# Mutating a nanobody against a GrpB family protein

The target, a GrpB family protein from Bacteroidota: MTNFIEPHKKEWKTEFDNLRRVLLKILDGYDVDIQHVGSTAISGLHAKPILDIDIIIENKHRLGEIAIELEKVGYQNRGEQGISGRFAFRQTSTLTPKTDHAKKWQKHHLYVCFADSLALKNHLLFRDALLLDEKLVEQYSLLKIRLTKENGMTRDKYTERKTDFIVSVLESLGLDKKELHKITSENCTDRL

The starting binder, a 120-residue nanobody: QVQLQESGGGLVQPGGSLRLSCAASGSTSNIFAMGWYRQAPGKQREQVATIIGDRFTNYADSVKGRFTISRDNAKNTVYLQMNSLKPEDTAVYYCNAKYLDDSGRPVDSWGQGTQVTVSS

Structure prediction before any mutation:
């Protein structure tokens, strides 16, 4: 299996901050919060060089309008894709989001999440636990490295094995049996 | 493999305190979470308190403000300080450790349990 993860790059924070500023301008007039999630948000953690970005909305009725604004700047609305309350938006090119000056952006996954969604809860709880604990970051990073070196490892199998660890951590973070069942059935940890 | 040894249970009056201890041995460097669970007669085992990594703690709503989980400097032992005990806290208390096995899979180890009885 080719090595598709790399050591953490501090430039990922700068790239997120630039994207956040542009996305806030695109969504001016909407009450949104924009968070860097997933492995690229965590200093010291090996990750694929793809940012994960959550746009958090409180007012669910605004989803349609927000989707239109994101589509105007080059995102493709992919819907929930089986994960309740998380709406995926795909970059249609490296120039997405479009600005007045063409800019090649860091590759990223963009989601609009309802503030009360389990998917968002998972993203934030897992990130925040790792941000507070360098030892946990080291353990997860070493696990990822070990998995990428296993004979016969595929990207699908790698994701499945990471999910086992992530779900075990989320259980210790206090997710109840209903939440854990929903996470496993919907595959809510696919971008962690 | 990780082995767990609990201690500190017993009989206590309502309003009293107990401190439970759990010592881990074996492959302890692979532990990523430890915690306390309890099971009362006729009920399912429930999470009481956990510590994830070195710092992140989580508590069941029913024990918040009364129970405190902590670990010692060696990080091989976790404690549950139980204050203001109520009859509803009567249960067998189990220590749990979550660790990564030789294949990198998360595995649970459980202690044998220690009885806590809160009764006048």
């Amino acid at each position: 299996m080719t090595n598709f993860i790399e050591p953490h790059k501090k430039e990922w924070k700068t790239e997120f901050d630039n994207l956040r500023r542009v996305l806030l301008k695109i969504l001016d007039g909407y009450d949104v919060d924009i968070q860097h999630v997933g492995s690229t948000a965590i200093s010291g953690l090996h990750a694929k060089p793809i940012l994960d970005i959550d746009i958090i909305i409180e007012n669910k009725h605004r989803l349609g309008e927000i989707a239109i604004e994101l589509e105007k700047v080059g995102y493709q609305n992919r819907g929930e894709q089986g994960i309740s309350g998380r709406f995926a938006f795909r970059q249609t090119s490296t120039l997405t989001p479009k600005t007045d000056h063409a800019k090649k952006w860091q590759k990223h996954h963009l989601y609009v999440c309802f503030a009360d969604s389990l998917a968002l809860k998972n993203h934030l709880l897992f990130r925040d636990a790792l941000l507070l604990d360098e030892k946990l970051v080291e353990q997860y990073s070493l696990l990822k490295i070990r998995l990428t070196k296993e004979n016969g490892m595929t990207r699908d199998k790698y994701t499945e094995r990471k999910t086992d660890f992530i779900v075990s951590v989320l259980e210790s973070l206090g997710l109840d049996k209903k939440e854990l069942h929903k996470i496993t059935s919907e595959n809510c940890t696919d971008r962690l | 493999q990780v082995q767990l040894q609990e201690s500190g249970g017993g009989l206590v009056q309502p309003g009293g305190s107990l401190r439970l201890s759990c010592a881990a041995s074996g492959s302890t460097s692979n532990i990523f979470a430890m915690g306390w669970y309890r099971q009362a007669p006729g009920k399912q085992r429930e999470q009481v308190a956990t510590i994830i990594g070195d710092r992140f703690t989580n508590y069941a709503d029913s024990v918040k403000g009364r129970f405190t989980i902590s670990r010692d400097n060696a990080k091989n032992t976790v404690y549950l300080q139980m204050n203001s005990l109520k009859p509803e806290d009567t249960a067998v208390y189990y220590c749990n450790a979550k660790y990564l096995d030789d294949s990198g899979r998360p595995v649970d180890s459980w202690g044998q349990g220690t009885q806590v009885t809160v009764s006048s």

The site on the target is mostly helical. It offers hydrophobic side chains such as Leu136, Leu143, Phe165, Val169 and Leu173, alongside charged ones such as Lys135, Arg146, Arg161, Asp164 and Glu171. Leu132 and Asp133 sit in a loop. The nanobody meets this surface with its three binding loops, CDR1, CDR2 and CDR3, and a little of its framework.

Every structure and outcome here is a computed prediction, and no binding has been measured. Each step mutates the best design so far, the incumbent, and is compared with it. Numbering runs sequentially along each chain, without an antibody scheme. Residues mentioned with numbers up to 120 belong to the nanobody, and higher ones to the target.

## 1. What comes of threonine 50 to tyrosine and serine 103 to tyrosine?

Thr50 in CDR2 rests against the target's Ser172 and hydrogen-bonds to its backbone. Ser103 in CDR3 uses its own backbone to bond to Arg161.

The pair is predicted to be severely damaging, and the nanobody can no longer be placed with confidence. A large ring may not fit where threonine lies so close to the helix, though either mutation could be responsible.

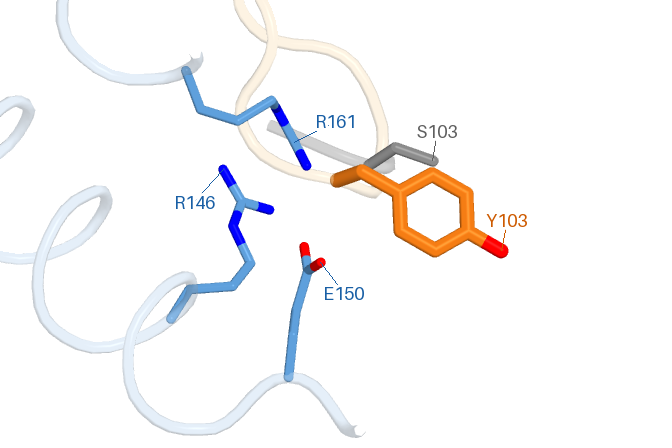
Serine 103 to tyrosine, overlaid on the incumbent's pose, with the old side chain gray, the new one orange, and target residues Arg146, Glu150 and Arg161 blue. Each close-up shows one of several predicted models, with close polar atoms joined by dashes; the discussion ignores those that don't recur across predictions.

## 2. How do glycine 53 to tyrosine and leucine 100 to lysine fare?

Gly53 in CDR2 only grazes the target's Asp133, while Leu100 in CDR3 leans on Phe165.

This variant ranks far worse and has no dependable binding mode. Tyrosine adds bulk where there was no side chain, and lysine brings a charge to a hydrophobic contact. Both are plausible costs.

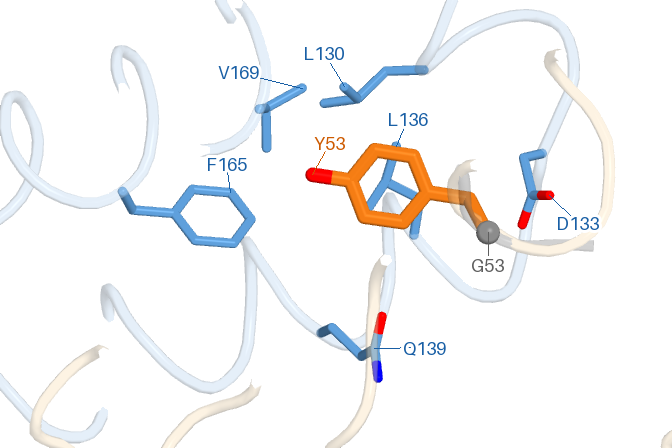
Glycine 53 to tyrosine, overlaid on the incumbent's pose near target residues Asp133, Leu136 and Gln139.

## 3. What about glycine 53 to leucine with asparagine 58 to glycine?

Both positions are in CDR2. Gly53 brushes Asp133, and Asn58 lies against the target's Leu173.

The design comes out far behind in the prediction, with its placement uncertain. Leucine may crowd position 53, while glycine at 58 removes the side chain that covered Leu173.

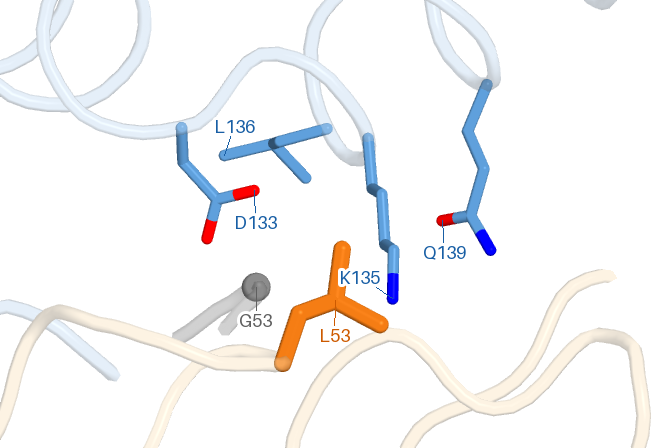
Glycine 53 to leucine, beside target residues Asp133, Lys135, Leu136 and Gln139.

## 4. Where do isoleucine 31 to asparagine and aspartate 54 to lysine lead?

Ile31 in CDR1 and Asp54 in CDR2 form backbone hydrogen bonds to the target's Gln139 and Asp133, respectively.

The variant ranks much worse, and no reliable complex emerges. Backbone bonds can in principle survive a side-chain swap, so those contacts do not explain the result. One possibility is that the new lysine is repelled by the target's nearby Lys135.

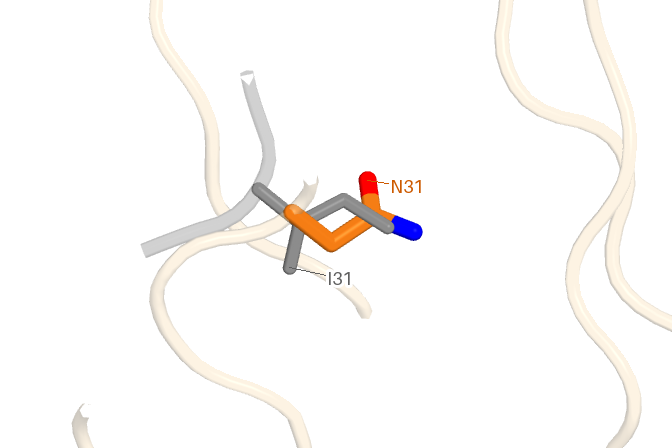
Isoleucine 31 to asparagine, overlaid on the incumbent's pose, with no target residue close enough to draw.

## 5. What follows from glycine 53 to arginine and leucine 100 to tyrosine?

Gly53 sits at the edge of contact with Asp133, and Leu100 presses against the ring of Phe165.

These mutations are predicted to be very damaging, leaving the pose unresolved. Arginine could in principle pair with Asp133, but aromatic, aliphatic and charged replacements for Gly53 have now all accompanied large losses. The loop may need glycine's small size or backbone freedom, although each variant carries a second mutation.

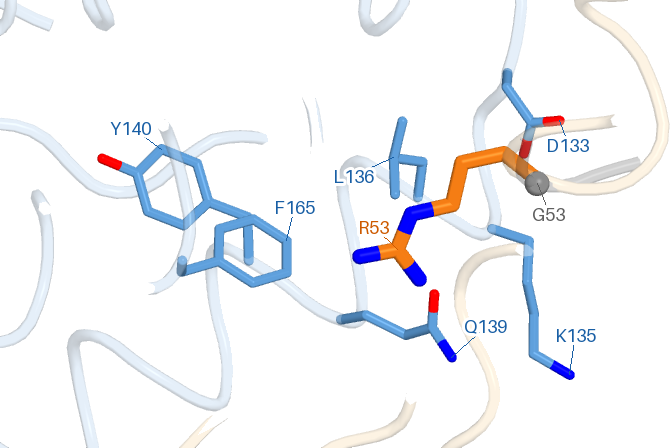
Glycine 53 to arginine, overlaid on the incumbent's pose near target residues Asp133, Lys135 and Leu136.

## 6. How does asparagine 58 to isoleucine combine with leucine 100 to tyrosine?

Asn58 and Leu100 each cover a hydrophobic target residue, Leu173 and Phe165 respectively.

The combination falls far behind in the prediction and yields no trustworthy pose. Isoleucine looks like a natural partner for leucine, so the contacts offer little explanation there. Tyrosine at 100 is shared with step 5, and its size or hydroxyl may suit this spot poorly.

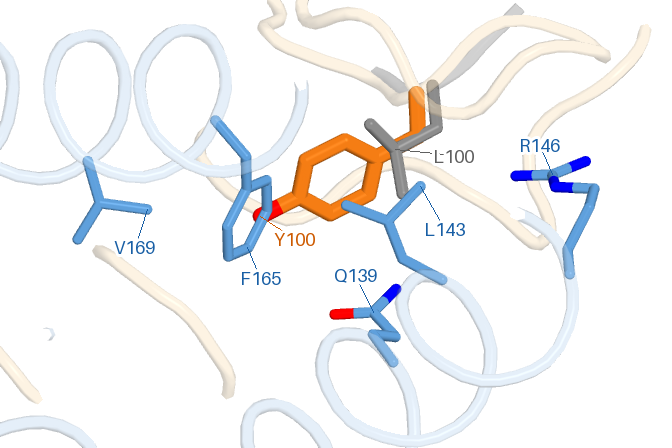
Leucine 100 to tyrosine, overlaid on the incumbent's pose near target residues Leu143, Phe165 and Val169.

## 7. What do glycine 53 to tyrosine and arginine 105 to aspartate do together?

Gly53 skims Asp133. Arg105 in CDR3 lies against the target's Arg161, bringing like charges together.

This design ranks far below the incumbent, and its position on the target is uncertain. Aspartate might attract Arg161, but it would also be near the acidic Asp164. Any benefit from the charge reversal could be hidden by the loss of Gly53.

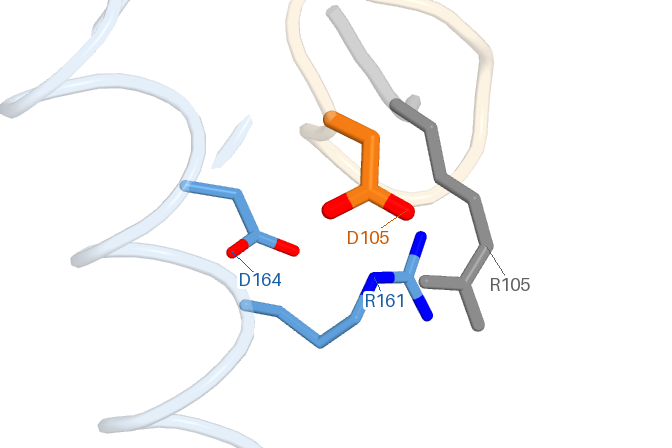
Arginine 105 to aspartate, overlaid on the incumbent's pose beside target residues Arg161 and Asp164.

## 8. What is the effect of arginine 55 to lysine and leucine 100 to phenylalanine?

Arg55 in CDR2 makes only glancing contact with the target's Leu132 and Asp133. Leu100 sits on Phe165.

The variant ranks worse, though by less than the earlier ones. Lys55 forms a backbone hydrogen bond to Asp133, and Phe100 keeps the contact with Phe165. Nothing in these contacts accounts for the drop, but a flat ring may fit less comfortably than leucine.

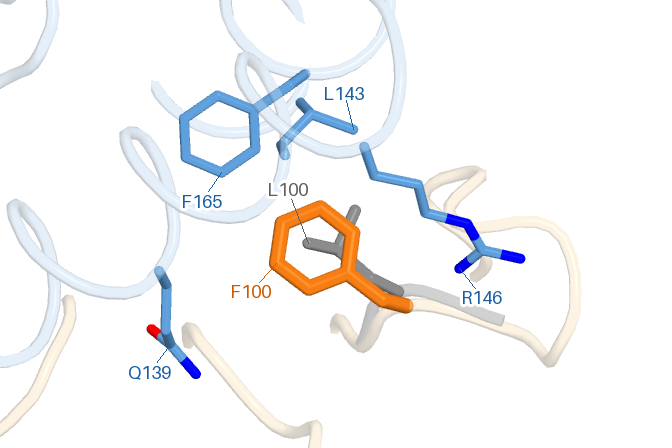
Leucine 100 to phenylalanine, among target residues Gln139, Leu143, Arg146 and Phe165.

## 9. How do leucine 100 to valine and arginine 105 to glycine turn out?

In CDR3, Leu100 contacts the target's Phe165 and Arg105 runs alongside Arg161.

The prediction puts this pair well behind. Val100 still reaches Phe165, and the nanobody's Phe32 gains a contact with Leu136, but Gly105 all but leaves Arg161. Arginine's packing may be worth more than its repulsion costs, or the shorter valine may fill its space less well.

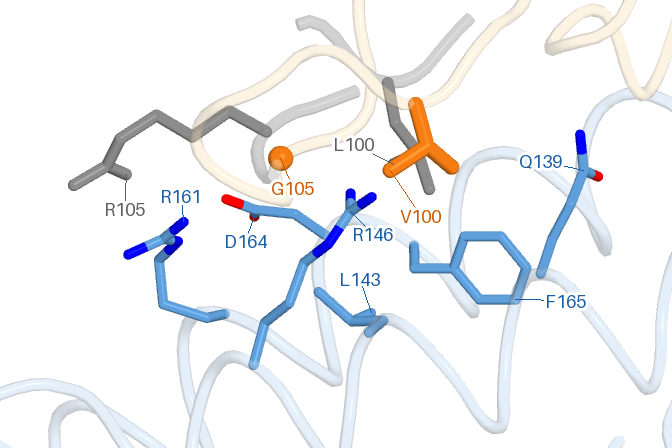
Leucine 100 to valine and arginine 105 to glycine, with target residues including Leu143, Arg161, Asp164 and Phe165.

## 10. What happens with isoleucine 52 to tryptophan and aspartate 102 to glycine?

Ile52 in CDR2 nestles among the target's Leu136, Ser172 and Leu173. Asp102 in CDR3 just brushes Arg146.

The result is predicted to be strongly damaging. Trp52 spreads across Ala129, Leu130, Asp133, Leu136 and Leu173, while Gly102 stays peripheral. CDR1 rearranges: Ser29 bonds to Lys135, Asn30 replaces Ile31 as the partner of Gln139, and Phe32 trades Phe165 for Leu136. The big ring probably shifts the nanobody, so a wider footprint need not mean a better fit.

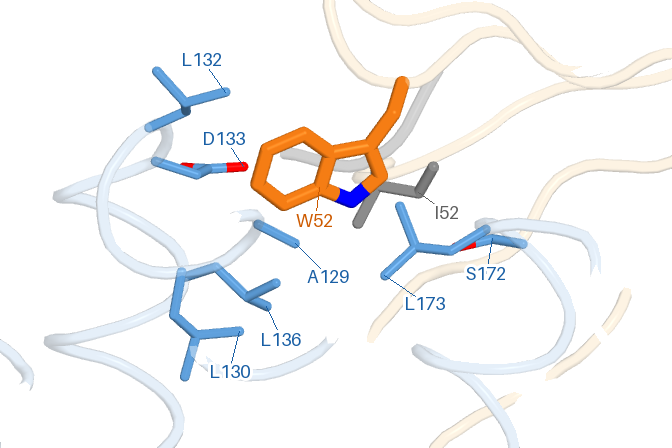
Isoleucine 52 to tryptophan, surrounded by target residues including Ala129, Leu130, Leu136 and Leu173.

## 11. Where do phenylalanine 32 to tyrosine and lysine 98 to arginine leave the design?

Phe32 in CDR1 lies across the target's Phe165, Ser168 and Val169. Lys98 in CDR3 forms a salt bridge with Glu171.

The design ranks far worse, with no convincing pose. Both swaps are conservative, but a hydroxyl may be costly to bury against this largely hydrophobic patch, and arginine's broader tip may not fit the salt bridge.

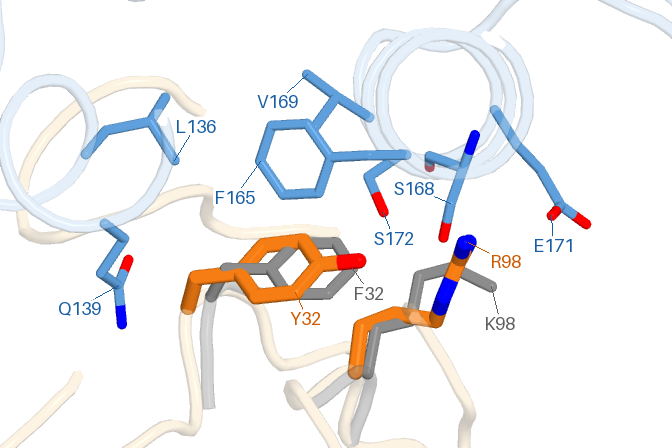
Phenylalanine 32 to tyrosine and lysine 98 to arginine, overlaid on the incumbent's pose near target residues Phe165, Ser168, Val169 and Glu171.

## 12. What comes of phenylalanine 56 to tyrosine and aspartate 101 to glycine?

Phe56 in CDR2 covers the target's Ala129, Leu132 and Leu173. Asp101 in CDR3 has only a faint contact with Arg146.

This pair is predicted to be advantageous and becomes the incumbent. Tyr56 keeps the same neighbors, Gly101 remains marginal, and Asp54 gains a salt bridge to the target's Lys135. Glycine may let CDR3 settle more easily, but the credit cannot be divided between the mutations.

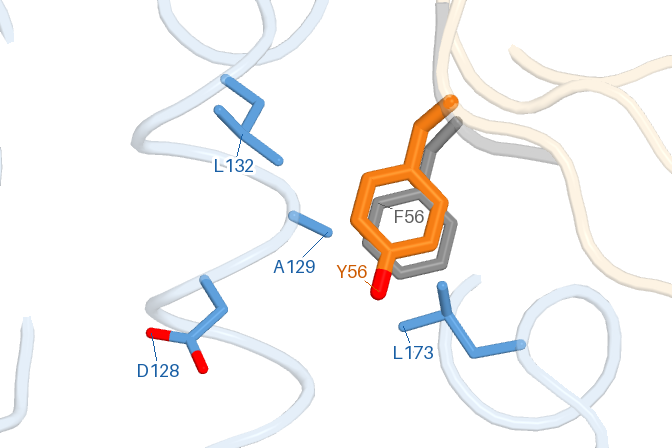
Phenylalanine 56 to tyrosine, beside target residues Asp128, Ala129, Leu132 and Leu173.

## 13. How do threonine 50 to serine and leucine 100 to threonine fare?

Thr50 both touches and hydrogen-bonds to the target's Ser172. In the new incumbent, Leu100 contacts Leu143 as well as Phe165.

The variant comes out far behind in the prediction. Ser50 keeps the hydrogen bond but loses the packing, and Thr100 gives up its hydrophobic partners, merely grazing Arg146. Smaller, more polar side chains probably leave these surfaces poorly covered.

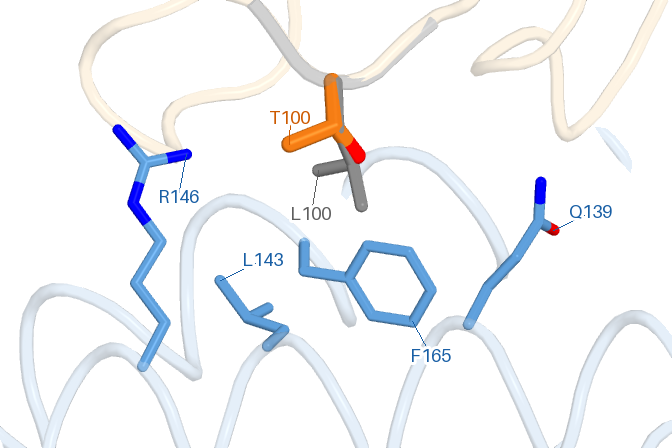
Leucine 100 to threonine, near target residues Gln139, Leu143, Arg146 and Phe165.

## 14. What about isoleucine 52 to glutamine with aspartate 54 to glycine?

Ile52 fits against Leu136, Ser172 and Leu173. Asp54 packs and pairs with the target's Lys135, and bonds through its backbone to Asp133 despite their like charges.

This design ranks worse. Gln52 exchanges its packing for a hydrogen bond to Ser172, and Gly54 has no lasting contact. Elsewhere, Asn30 takes over Gln139 from Ile31, Phe32 reaches Leu136, Lys98 shifts its packing from Ser168 to Glu171, and Arg71 separates from Lys135. The new interactions apparently do not repay those lost in CDR2.

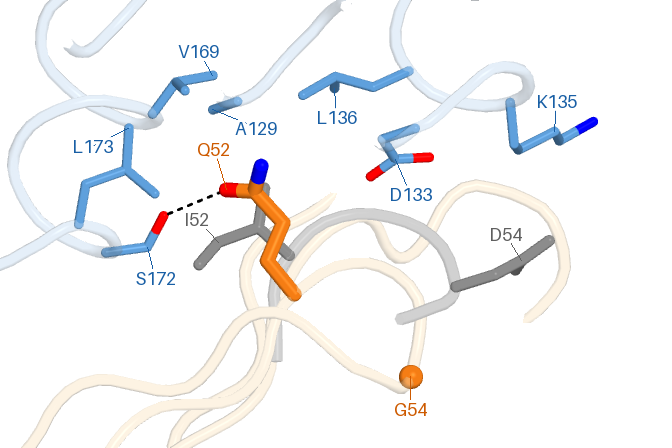
Isoleucine 52 to glutamine and aspartate 54 to glycine, with target residues including Asp133, Lys135, Leu136, Ser172 and Leu173.

## 15. What follows from tyrosine 56 to serine and aspartate 102 to histidine?

Tyr56 lies over the target's Ala129, Leu132 and Leu173, while Asp102 scarcely meets Arg146.

The variant comes out ahead in the prediction and is the new incumbent, retaining Gly101. His102 forms a backbone hydrogen bond to Arg146. Ser56 makes only light contact with Ala129, Asp133 and Leu173, and the Asp54 salt bridge disappears. Neither the ring nor that bridge appears essential. The new CDR3 bond may explain the gain, though histidine is not tested alone.

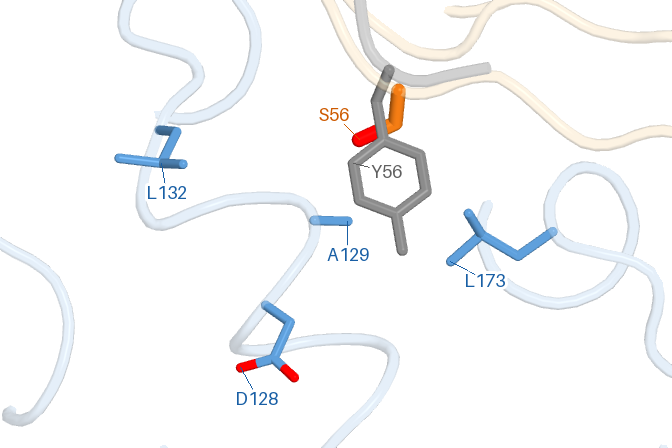
Tyrosine 56 to serine, beside target residues Asp128, Ala129, Leu132 and Leu173.

## 16. What is the effect of phenylalanine 32 to valine and serine 103 to aspartate?

Phe32 spans the target's Phe165, Ser168 and Val169, and the backbone of Ser103 bonds to Arg161.

The pair is predicted to be highly damaging, and the pose becomes unreliable. Valine is probably too short to cover the patch, which together with step 11 suggests a close match to phenylalanine. Aspartate could also disturb CDR3, despite its potential attraction to Arg161.

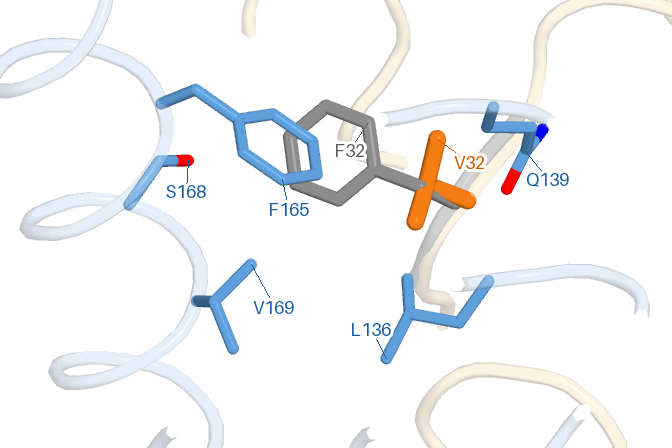
Phenylalanine 32 to valine, overlaid on the incumbent's pose near target residues Phe165, Ser168 and Val169.

## The resulting design

The best design overall comes from step 15: QVQLQESGGGLVQPGGSLRLSCAASGSTSNIFAMGWYRQAPGKQREQVATIIGDRSTNYADSVKGRFTISRDNAKNTVYLQMNSLKPEDTAVYYCNAKYLGHSGRPVDSWGQGTQVTVSS

It differs from the start by phenylalanine 56 to serine, aspartate 101 to glycine and aspartate 102 to histidine. It ranks far better than the starting nanobody, and its interface is predicted with confidence.

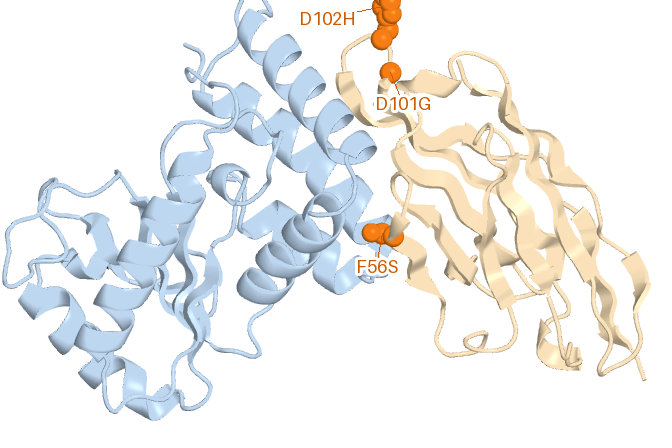
The whole final complex, with the target pale blue, the nanobody pale orange and the side chains that differ from the start as orange spheres.

## What this target wants from a binder

The predictions favor a closely fitted hydrophobic core: phenylalanine at 32 against the target's Phe165 and Val169, isoleucine at 52 against Leu136 and Leu173, and leucine at 100 against Leu143 and Phe165. Every variant altering these positions ranks worse, whether the replacement is larger, smaller or more polar. Because mutations come in pairs, each individual preference remains an inference.

Around that core, the modelled interface uses Thr50 at the target's Ser172, Asn58 on Leu173 and a positive Lys98 opposite Glu171. Arg105 lies along Arg161 and, in the final design, pairs with Asp164. Backbone hydrogen bonds secure the rim, running from Ser29 and Ile31 to Gln139, from Asp54 and Arg55 to Asp133, from His102 to Arg146 and from Ser103 to Arg161.

The room for change appears to lie at the edges, where the predictions favor a small serine at 56 combined with glycine and histidine in place of the aspartates at 101 and 102. They argue against adding a side chain at Gly53, putting charge or hydroxyls into the hydrophobic core, or removing Arg105 simply because a like charge is nearby.